Scientist: The target is a bacterial Fe-S metabolism associated domain-containing protein: MTLAEKQQRLVDDFLIIPDPQERLAAVVAHATRAPAFDPAGRIDANHVPGCVSTVWLVVERDPATRRLRVRADAESPLVKGLVALICELYDDTDPADATIFQPELLEKLHLAQNLSPTRRAGLLAVQKRIKEKAEKLTL

The starting antibody Fv, numbered sequentially along each chain, is: VH: EVQLQQSGAELVRPGALVKLSCKASGFASFAHIIHWVKQRPEQGLEWIGRISPVLEITIYDPKFQGKASITADTSSNTAYLQLSSLTSEDTAVYYCARLEFRRRRLRTMYWGQGTSVTVSS VL: DIQMTQSPASLSVSVGETVTITCRASENIGGYLAWYQQKQGKSPQLLVYAASNLVDGVPSRFSGSGSGTQYSLKINSLQSEDFGNYYCQHYKSGTPYTFGGGTKLEIK

Backbone model:
């Protein structure tokens, strides 16, 4: 499945909820199904720069599949949920494809109006960081 | 074992205040929206409003503005419905409910068992 | 508020018959419509969401249809456990999630 197809599937999953606030709450609740974040990864090296609230991000190649393994954690339940959705988009994808993909999750889900400018900027920083890490793993 | 457990029946006087509870158990988190619904026998079902504990946002049907106050306590996984200035029109069964989504579909909706409120002079 | 006009208000039918309950919204609700069944003394139970999607465990003799302002719930080959009250509800964003007035389904 391409990144664009994976994104559209994630978008379609949540668009059954017409209210943007209820949709955002469902995204956060969905995060409880995300793979657990290893507490050992809560170190300064894994901090995402440009986020006001604390976000840890680990991006590596899965040793079995050689595709991206993307994990994140955050102190805020709202941020943790949104970051988990971004991680789900990129997880189990080709690093080369991830370096060129332009995600549109917040726009397609119409979630930006319920997020502060600071939170929107922080989520963009997470997306940028995933792309940077994927570029290094393509080599 | 997912359930919504509501507080017991209330017999109250006109003008009083009552606070009903809805405790969520068996859920991984208290992130989901909780809805409140009123039912009088002749009037059917009425949507009162909803609360998002994670967004800290509460929305009401305008008909219940000033009558109903919906709150939540995330430490106890409990939502509350407070009704003020009670009249005989507030005599009803009150339900809490939440949706369960799974992948591309709504799997089911969980309802509390209902709390009967009787307002009598 | 969006008004939901549900009809008929009551219906007396026999086991094995097919019934149709209708719900009309005062404005376009975009298919964001749910159907509920409530048996006496019990909490409501969701049958259909998004106009036509059956909730898991709901028998296939139930079906929902409609778009825009006109919606229907159809029960084929009615069973004894199907008697009770039925409600539609819209959940269009930006307005209260109002219910229809209900339909009482009784044994003839």
């Amino acid at each position: 499945m391409t990144l664009a197809e994976k994104q559209q599937r994630l978008v379609d999953d949540f668009l059954i909820i017409p209210d943007p606030q209820e949709r955002l709450a469902a995204v956060v609740a969905h995060a409880t199904r995300a793979p657990a974040f290893d507490p050992a990864g809560r170190i300064d090296a894994n901090h995402v720069p440009g986020c006001v609230s604390t976000v840890w991000l680990v991006v590596e190649r899965d040793p079995a599949t050689r595709r991206l393994r993307v994990r994140a954690d955050a102190e805020s339940p709202l941020v943790k949920g949104l970051v988990a959705l971004i991680c789900e988009l990129y997880d189990d994808t080709d690093p080369a494809d991830a370096t060129i993909f332009q995600p549109e999750l917040l726009e397609k889900l119409h979630l930006a109006q319920n997020l502060s400018p600071t939170r929107r900027a922080g989520l963009l920083a997470v997306q940028k960081r995933i792309k940077e890490k994927a570029e290094k793993l393509t080599l | 074992e997912v359930q919504l457990q509501q507080s017991g029946a209330e017999l109250v006087r006109p003008g009083a205040l009552v606070k009903l509870s809805c405790k969520a158990s068996g859920f991984a988190s208290f992130a989901h929206i909780i809805h409140w619904v009123k039912q009088r026998p002749e009037q059917g079902l009425e949507w009162i409003g909803r609360i998002s504990p994670v967004l800290e946002i509460t929305i009401y049907d305008p008909k219940f503005q000033g009558k109903a106050s919906i709150t939540a306590d995330t430490s106890s996984n409990t939502a509350y419905l407070q009704l003020s200035s009670l009249t005989s029109e507030d005599t009803a069964v009150y339900y809490c409910a939440r949706l369960e989504f799974r992948r591309r579909r709504l799997r089911t909706m969980y309802w509390g068992q209902g709390t009967s409120v009787t307002v009598s002079s | 508020d969006i008004q939901m006009t549900q009809s008929p208000a009551s219906l007396s039918v026999s086991v094995g018959e097919t019934v149709t309950i209708t719900c009309r919204a005062s404005e376009n609700i975009g298919g964001y419509l749910a159907w509920y069944q409530q048996k006496q003394g019990k909490s409501p139970q969701l049958l259909v969401y998004a106009a036509s999607n059956l909730v898991d465990g709901v028998p296939s003799r139930f079906s929902g249809s409609g778009s825009g302002t006109q919606y229907s719930l159809k029960i084929n080959s009615l069973q004894s456990e199907d008697f009770g009250n039925y409600y539609c509800q819209h959940y269009k964003s930006g307005t209260p999630y109002t219910f229809g007035g209900g339909t009482k389904l009784e044994i003839k």

Colleague: All the structures and binding effects here are predicted by a model, not measured in a laboratory.

Scientist: What does light-chain Tyr91 to Ala do?

Colleague: It brings a large predicted loss. This CDR-L3 tyrosine rests against the target's Pro18, and with alanine the model cannot place the antibody reliably. Aromatic rings pair well with proline, and a methyl group is probably too small to substitute.

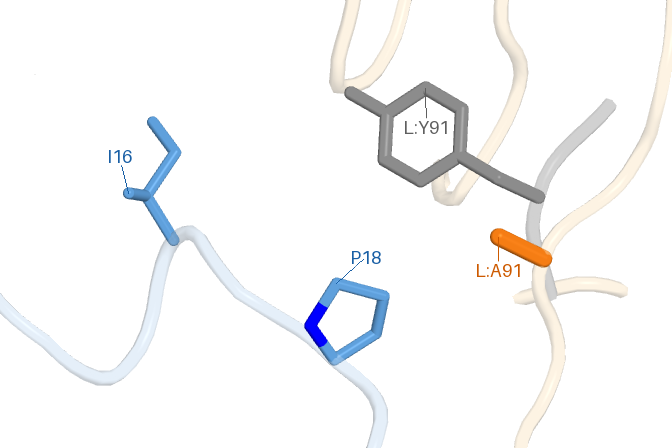
Light-chain Tyr91 to Ala, with the old side chain gray, the new one orange, and target Ile16 and Pro18 blue. Throughout, dashed lines are the polar contacts of just the one model drawn; the text goes by what most predictions agree on, which may be fewer bonds.

Scientist: And light-chain Ser93 to Val?

Colleague: It ranks worse than the parent, the best design so far. Serine hydrogen-bonds to target Asp19, whereas valine touches target Pro18 and Asp19 but has no hydroxyl to offer. Nearby, target Glu22 trades its hydrogen bond with light-chain Tyr97 for one with heavy-chain His35.

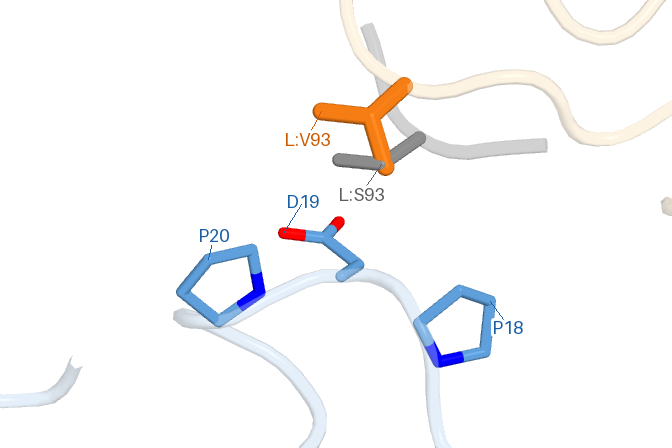
Light-chain Ser93 to Val, beside target Pro18, Asp19 and Pro20.

Scientist: What about light-chain Tyr32 to Met with light-chain Gly94 to Arg?

Colleague: That pair is far less likely to bind, by the model, which finds no dependable arrangement for the complex. In the parent, the CDR-L1 tyrosine lies against target Pro18 and the CDR-L3 glycine grazes target Asp19. Either losing the ring or adding a bulky arginine could be responsible.

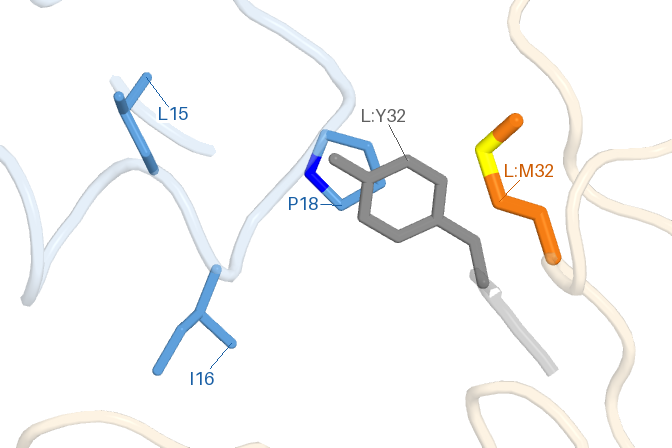
Light-chain Tyr32 to Met, with target Leu15, Ile16 and Pro18.

Scientist: How does light-chain Ser93 to Ile fare?

Colleague: It ranks far worse. Isoleucine contacts target Asp19 and Pro20 without serine's hydrogen bond. Target Glu22 also loses its salt bridge to heavy-chain Arg50 and, as with valine, switches hydrogen-bond partners. Both changes suggest that this spot prefers a small polar residue to a branched, greasy one.

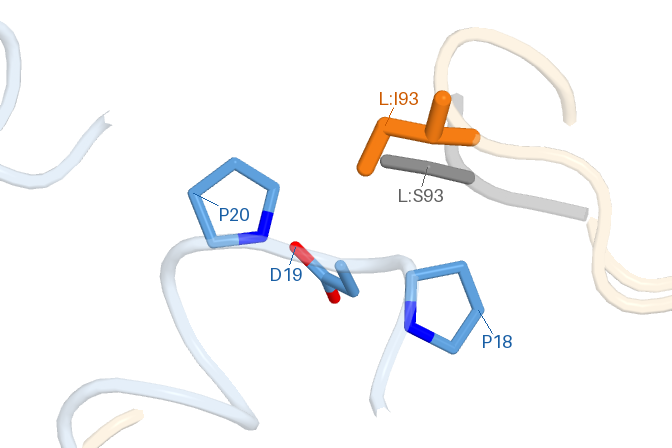
Light-chain Ser93 to Ile, beside target Pro18, Asp19 and Pro20.

Scientist: And heavy-chain Val54 to Pro together with light-chain Ser93 to Arg?

Colleague: The predicted loss is large, and no trustworthy pose emerges. The step replaces both a CDR-H2 valine that meets target Val28 and Leu78 and the serine bonded to target Asp19. Arginine could in principle pair with that aspartate, but its effect cannot be separated from the proline's.

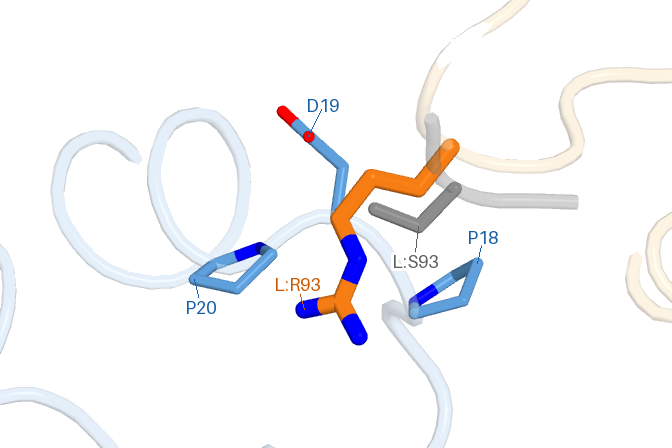
Light-chain Ser93 to Arg, with target Pro18, Asp19 and Pro20.

Scientist: What happens with heavy-chain Ser52 to Ile?

Colleague: It gives a predicted gain and becomes the parent. This CDR-H2 serine has no consistent contact, while isoleucine reaches Gln21 and Glu22 on a target helix, plausibly covering the carbon portions of those polar side chains. In CDR-H3, heavy-chain Arg105 gains a salt bridge to target Asp13 and contact with target Ile16. Heavy-chain Ala28 and Ile33 let go of target Thr32 and Ala25, respectively.

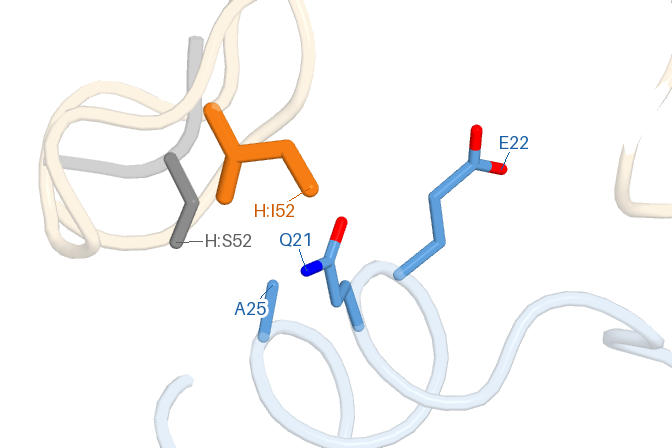
Heavy-chain Ser52 to Ile, with target Gln21, Glu22 and Ala25.

Scientist: How about heavy-chain Leu55 to Tyr plus light-chain Tyr49 to Leu?

Colleague: Against the new parent, it ranks far worse. The CDR-H2 leucine sits against target Gln21, while the tyrosine replacing it meets target Ala25 instead. The light-chain change, in the framework, removes a marginal contact with target Ile16. These modest shifts do not clearly explain so large a drop.

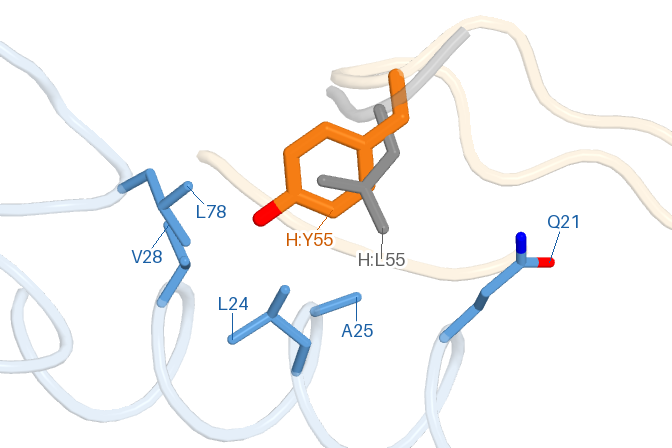
Heavy-chain Leu55 to Tyr, with target Gln21, Leu24, Ala25, Val28 and Leu78.

Scientist: And heavy-chain Phe30 to Asn with heavy-chain Ile52 to Ser?

Colleague: That is a predicted loss. The CDR-H1 phenylalanine leans on target Pro77 and the isoleucine on target Gln21 and Glu22, but neither replacement keeps a stable contact. Heavy-chain Arg105 also releases target Asp13 and Ile16. New contacts, such as heavy-chain Val54 with target Leu78, apparently do not compensate.

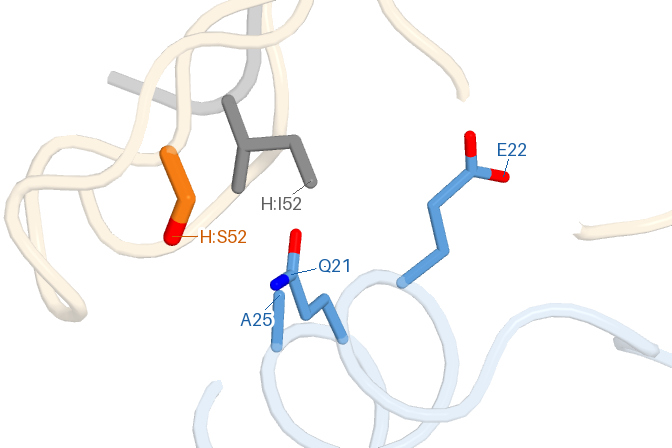
Heavy-chain Ile52 to Ser, with target Gln21, Glu22 and Ala25.

Scientist: What if heavy-chain Ile52 to Ser comes with heavy-chain Glu56 to Asp?

Colleague: The design is less likely to bind, by the model. Serine only brushes target Ala25, and the heavy-chain Arg105 contacts vanish again, although heavy-chain Glu100 gains a salt bridge to target Arg33. Neither acid at heavy-chain position 56 engages the target steadily, so losing isoleucine is the likelier cause.

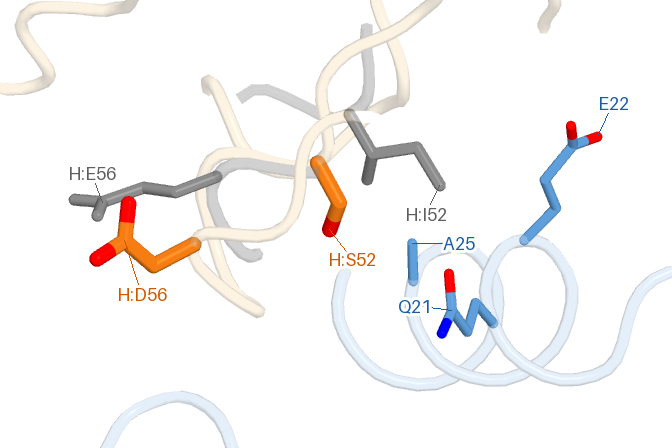
Heavy-chain Ile52 to Ser and Glu56 to Asp, with target Gln21, Glu22 and Ala25.

Scientist: What does heavy-chain Ala31 to Gly do?

Colleague: It ranks better and is carried forward. This CDR-H1 alanine presses on target Val28 and Ala29, whereas glycine only skims those residues and target Ala25 and Ala26. Lighter contact does not itself explain the gain. Perhaps removing the methyl lets the loop settle more comfortably against the helix.

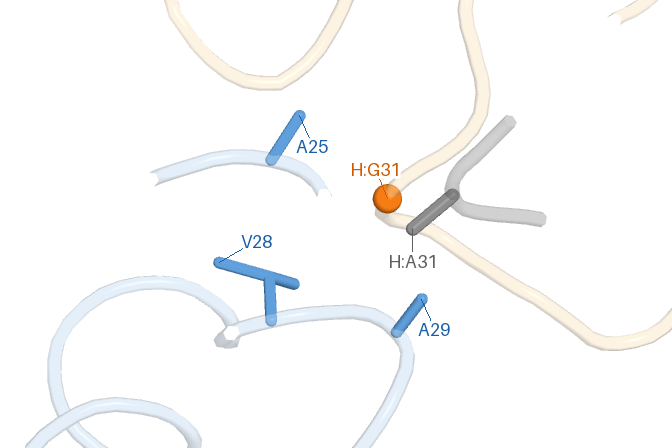
Heavy-chain Ala31 to Gly, with target Ala25, Val28 and Ala29.

Scientist: And heavy-chain His32 to Tyr with heavy-chain Arg102 to Leu?

Colleague: This step is more likely to bind, by the model, and both changes join the parent. The CDR-H3 arginine sits near target Arg33, positive against positive. Leucine removes that repulsion, and a backbone hydrogen bond links it to the same residue, though heavy-chain Arg104 loses a salt bridge to target Glu88. Neither residue at heavy-chain position 32 holds a lasting contact, so charge relief is a plausible reason, but neither change is tried alone.

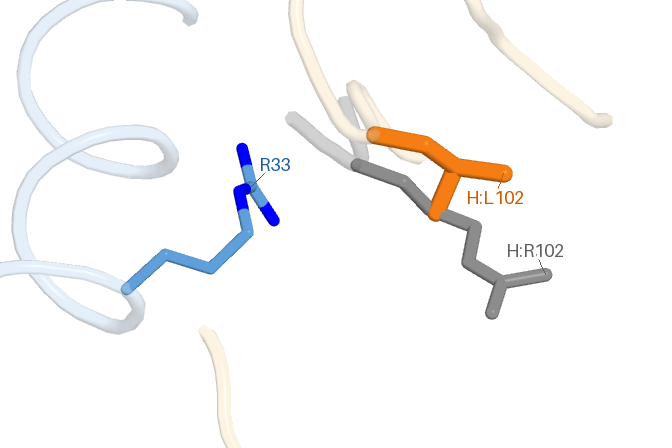
Heavy-chain Arg102 to Leu, beside target Arg33.

Scientist: How does heavy-chain Gly31 to Lys fare?

Colleague: It produces a large predicted loss. Glycine's light touch on the helix disappears, and lysine finds no regular partner. Heavy-chain Val54 shifts from target Val28 to Ala25, while heavy-chain Leu55 and Phe101 lose target Leu78 and Ala25, respectively. The long side chain probably cannot fit without disturbing its neighbors.

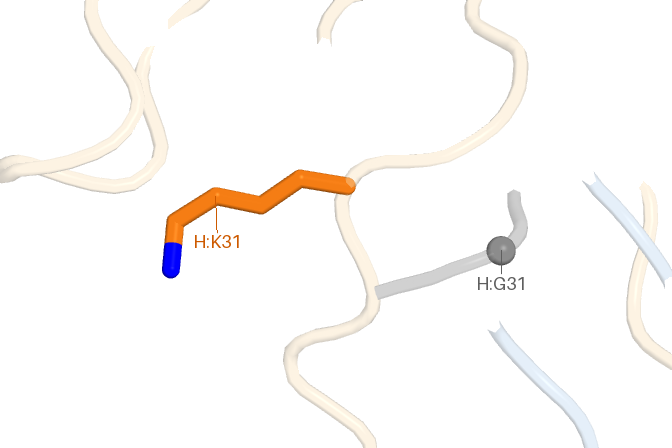
Heavy-chain Gly31 to Lys, with the old binder overlaid on the new pose and no target residue near enough to draw.

Scientist: What about heavy-chain Arg103 to Gly?

Colleague: It ranks about the same, so the parent stays. Either residue makes only glancing contact with target Arg33, suggesting that this CDR-H3 side chain contributes little. Heavy-chain Phe101 picks up target Ala29 and heavy-chain Arg104 picks up target Leu10 and Phe14, while heavy-chain Arg105 leaves target Ile16.

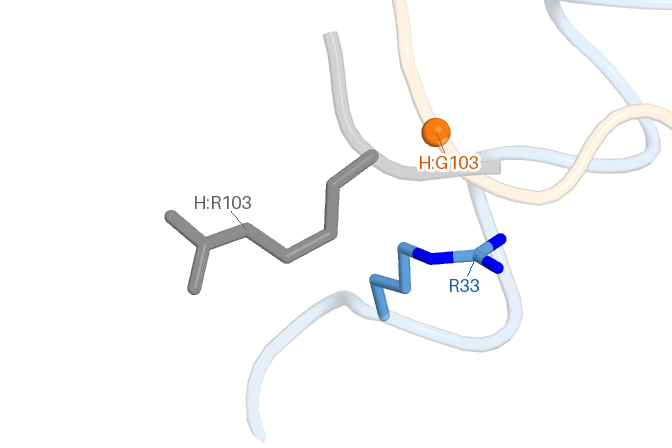
Heavy-chain Arg103 to Gly, beside target Arg33.

Scientist: And heavy-chain Gly31 to Asp with heavy-chain Ile59 to Val?

Colleague: The pair ranks far worse. Aspartate sits more firmly than glycine on target Val28 and Ala29 and hydrogen-bonds to the latter's backbone, while the CDR-H2 valine loses isoleucine's faint contact with target Gln21. Heavy-chain Val54, Phe101 and Arg105 lose target Val28, Ala25 and Ile16, respectively. Placing a charge against a nonpolar patch may be costly, though the valine could contribute too.

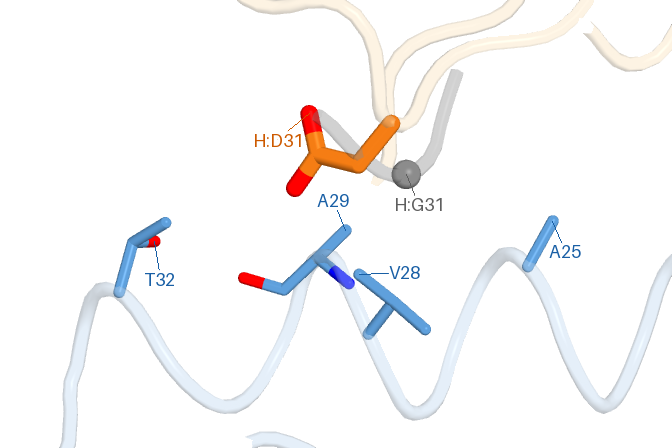
Heavy-chain Gly31 to Asp, with target Ala25, Val28, Ala29 and Thr32.

Scientist: Which design comes out best overall?

Colleague: The one with heavy-chain Ala31 to Gly, His32 to Tyr, Ser52 to Ile and Arg102 to Leu, and an unchanged light chain. It ranks far better than the start, with a confidently predicted interface: VH: EVQLQQSGAELVRPGALVKLSCKASGFASFGYIIHWVKQRPEQGLEWIGRIIPVLEITIYDPKFQGKASITADTSSNTAYLQLSSLTSEDTAVYYCARLEFLRRRLRTMYWGQGTSVTVSS VL: DIQMTQSPASLSVSVGETVTITCRASENIGGYLAWYQQKQGKSPQLLVYAASNLVDGVPSRFSGSGSGTQYSLKINSLQSEDFGNYYCQHYKSGTPYTFGGGTKLEIK

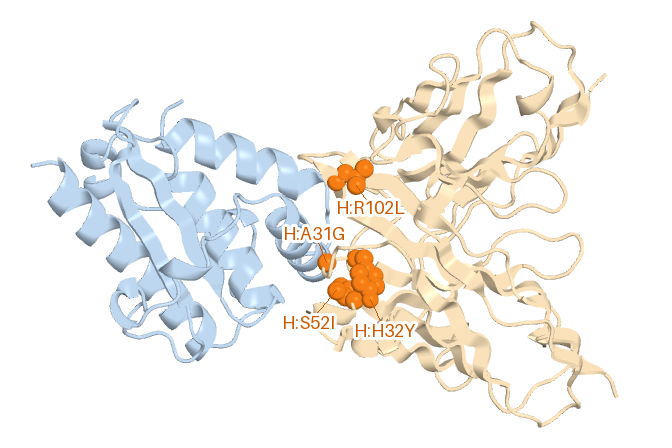
The whole final complex, with the target pale blue, the binder pale orange and the side chains that differ from the start as orange spheres.

Scientist: So what does this target want from a binder?

Colleague: Around the target's Pro18 and Asp19 loop, the predictions favor aromatic rings at light-chain Tyr32 and Tyr91 and a small hydrogen-bond donor at light-chain Ser93. Heavy-chain Arg50 supplies positive charge for target Asp19 and Glu22, and light-chain Tyr97 hydrogen-bonds to that glutamate.

Along the target helix from Gln21 to Ala29, they favor aliphatic side chains at heavy-chain Ile52, Val54 and Leu55, with the clearest evidence for the isoleucine, and glycine at heavy-chain position 31. Heavy-chain Phe30 covers target Pro77, heavy-chain Phe101 covers target Ile17, Ala25 and Ala26, and heavy-chain Arg104 and Arg105 pair with target Asp13.

The predictions disfavor stripping the ring from light-chain Tyr91 and putting branched hydrophobic residues at light-chain position 93. They also argue against bulk or charge at heavy-chain position 31 and, less certainly, against positive charge at heavy-chain position 102, beside target Arg33.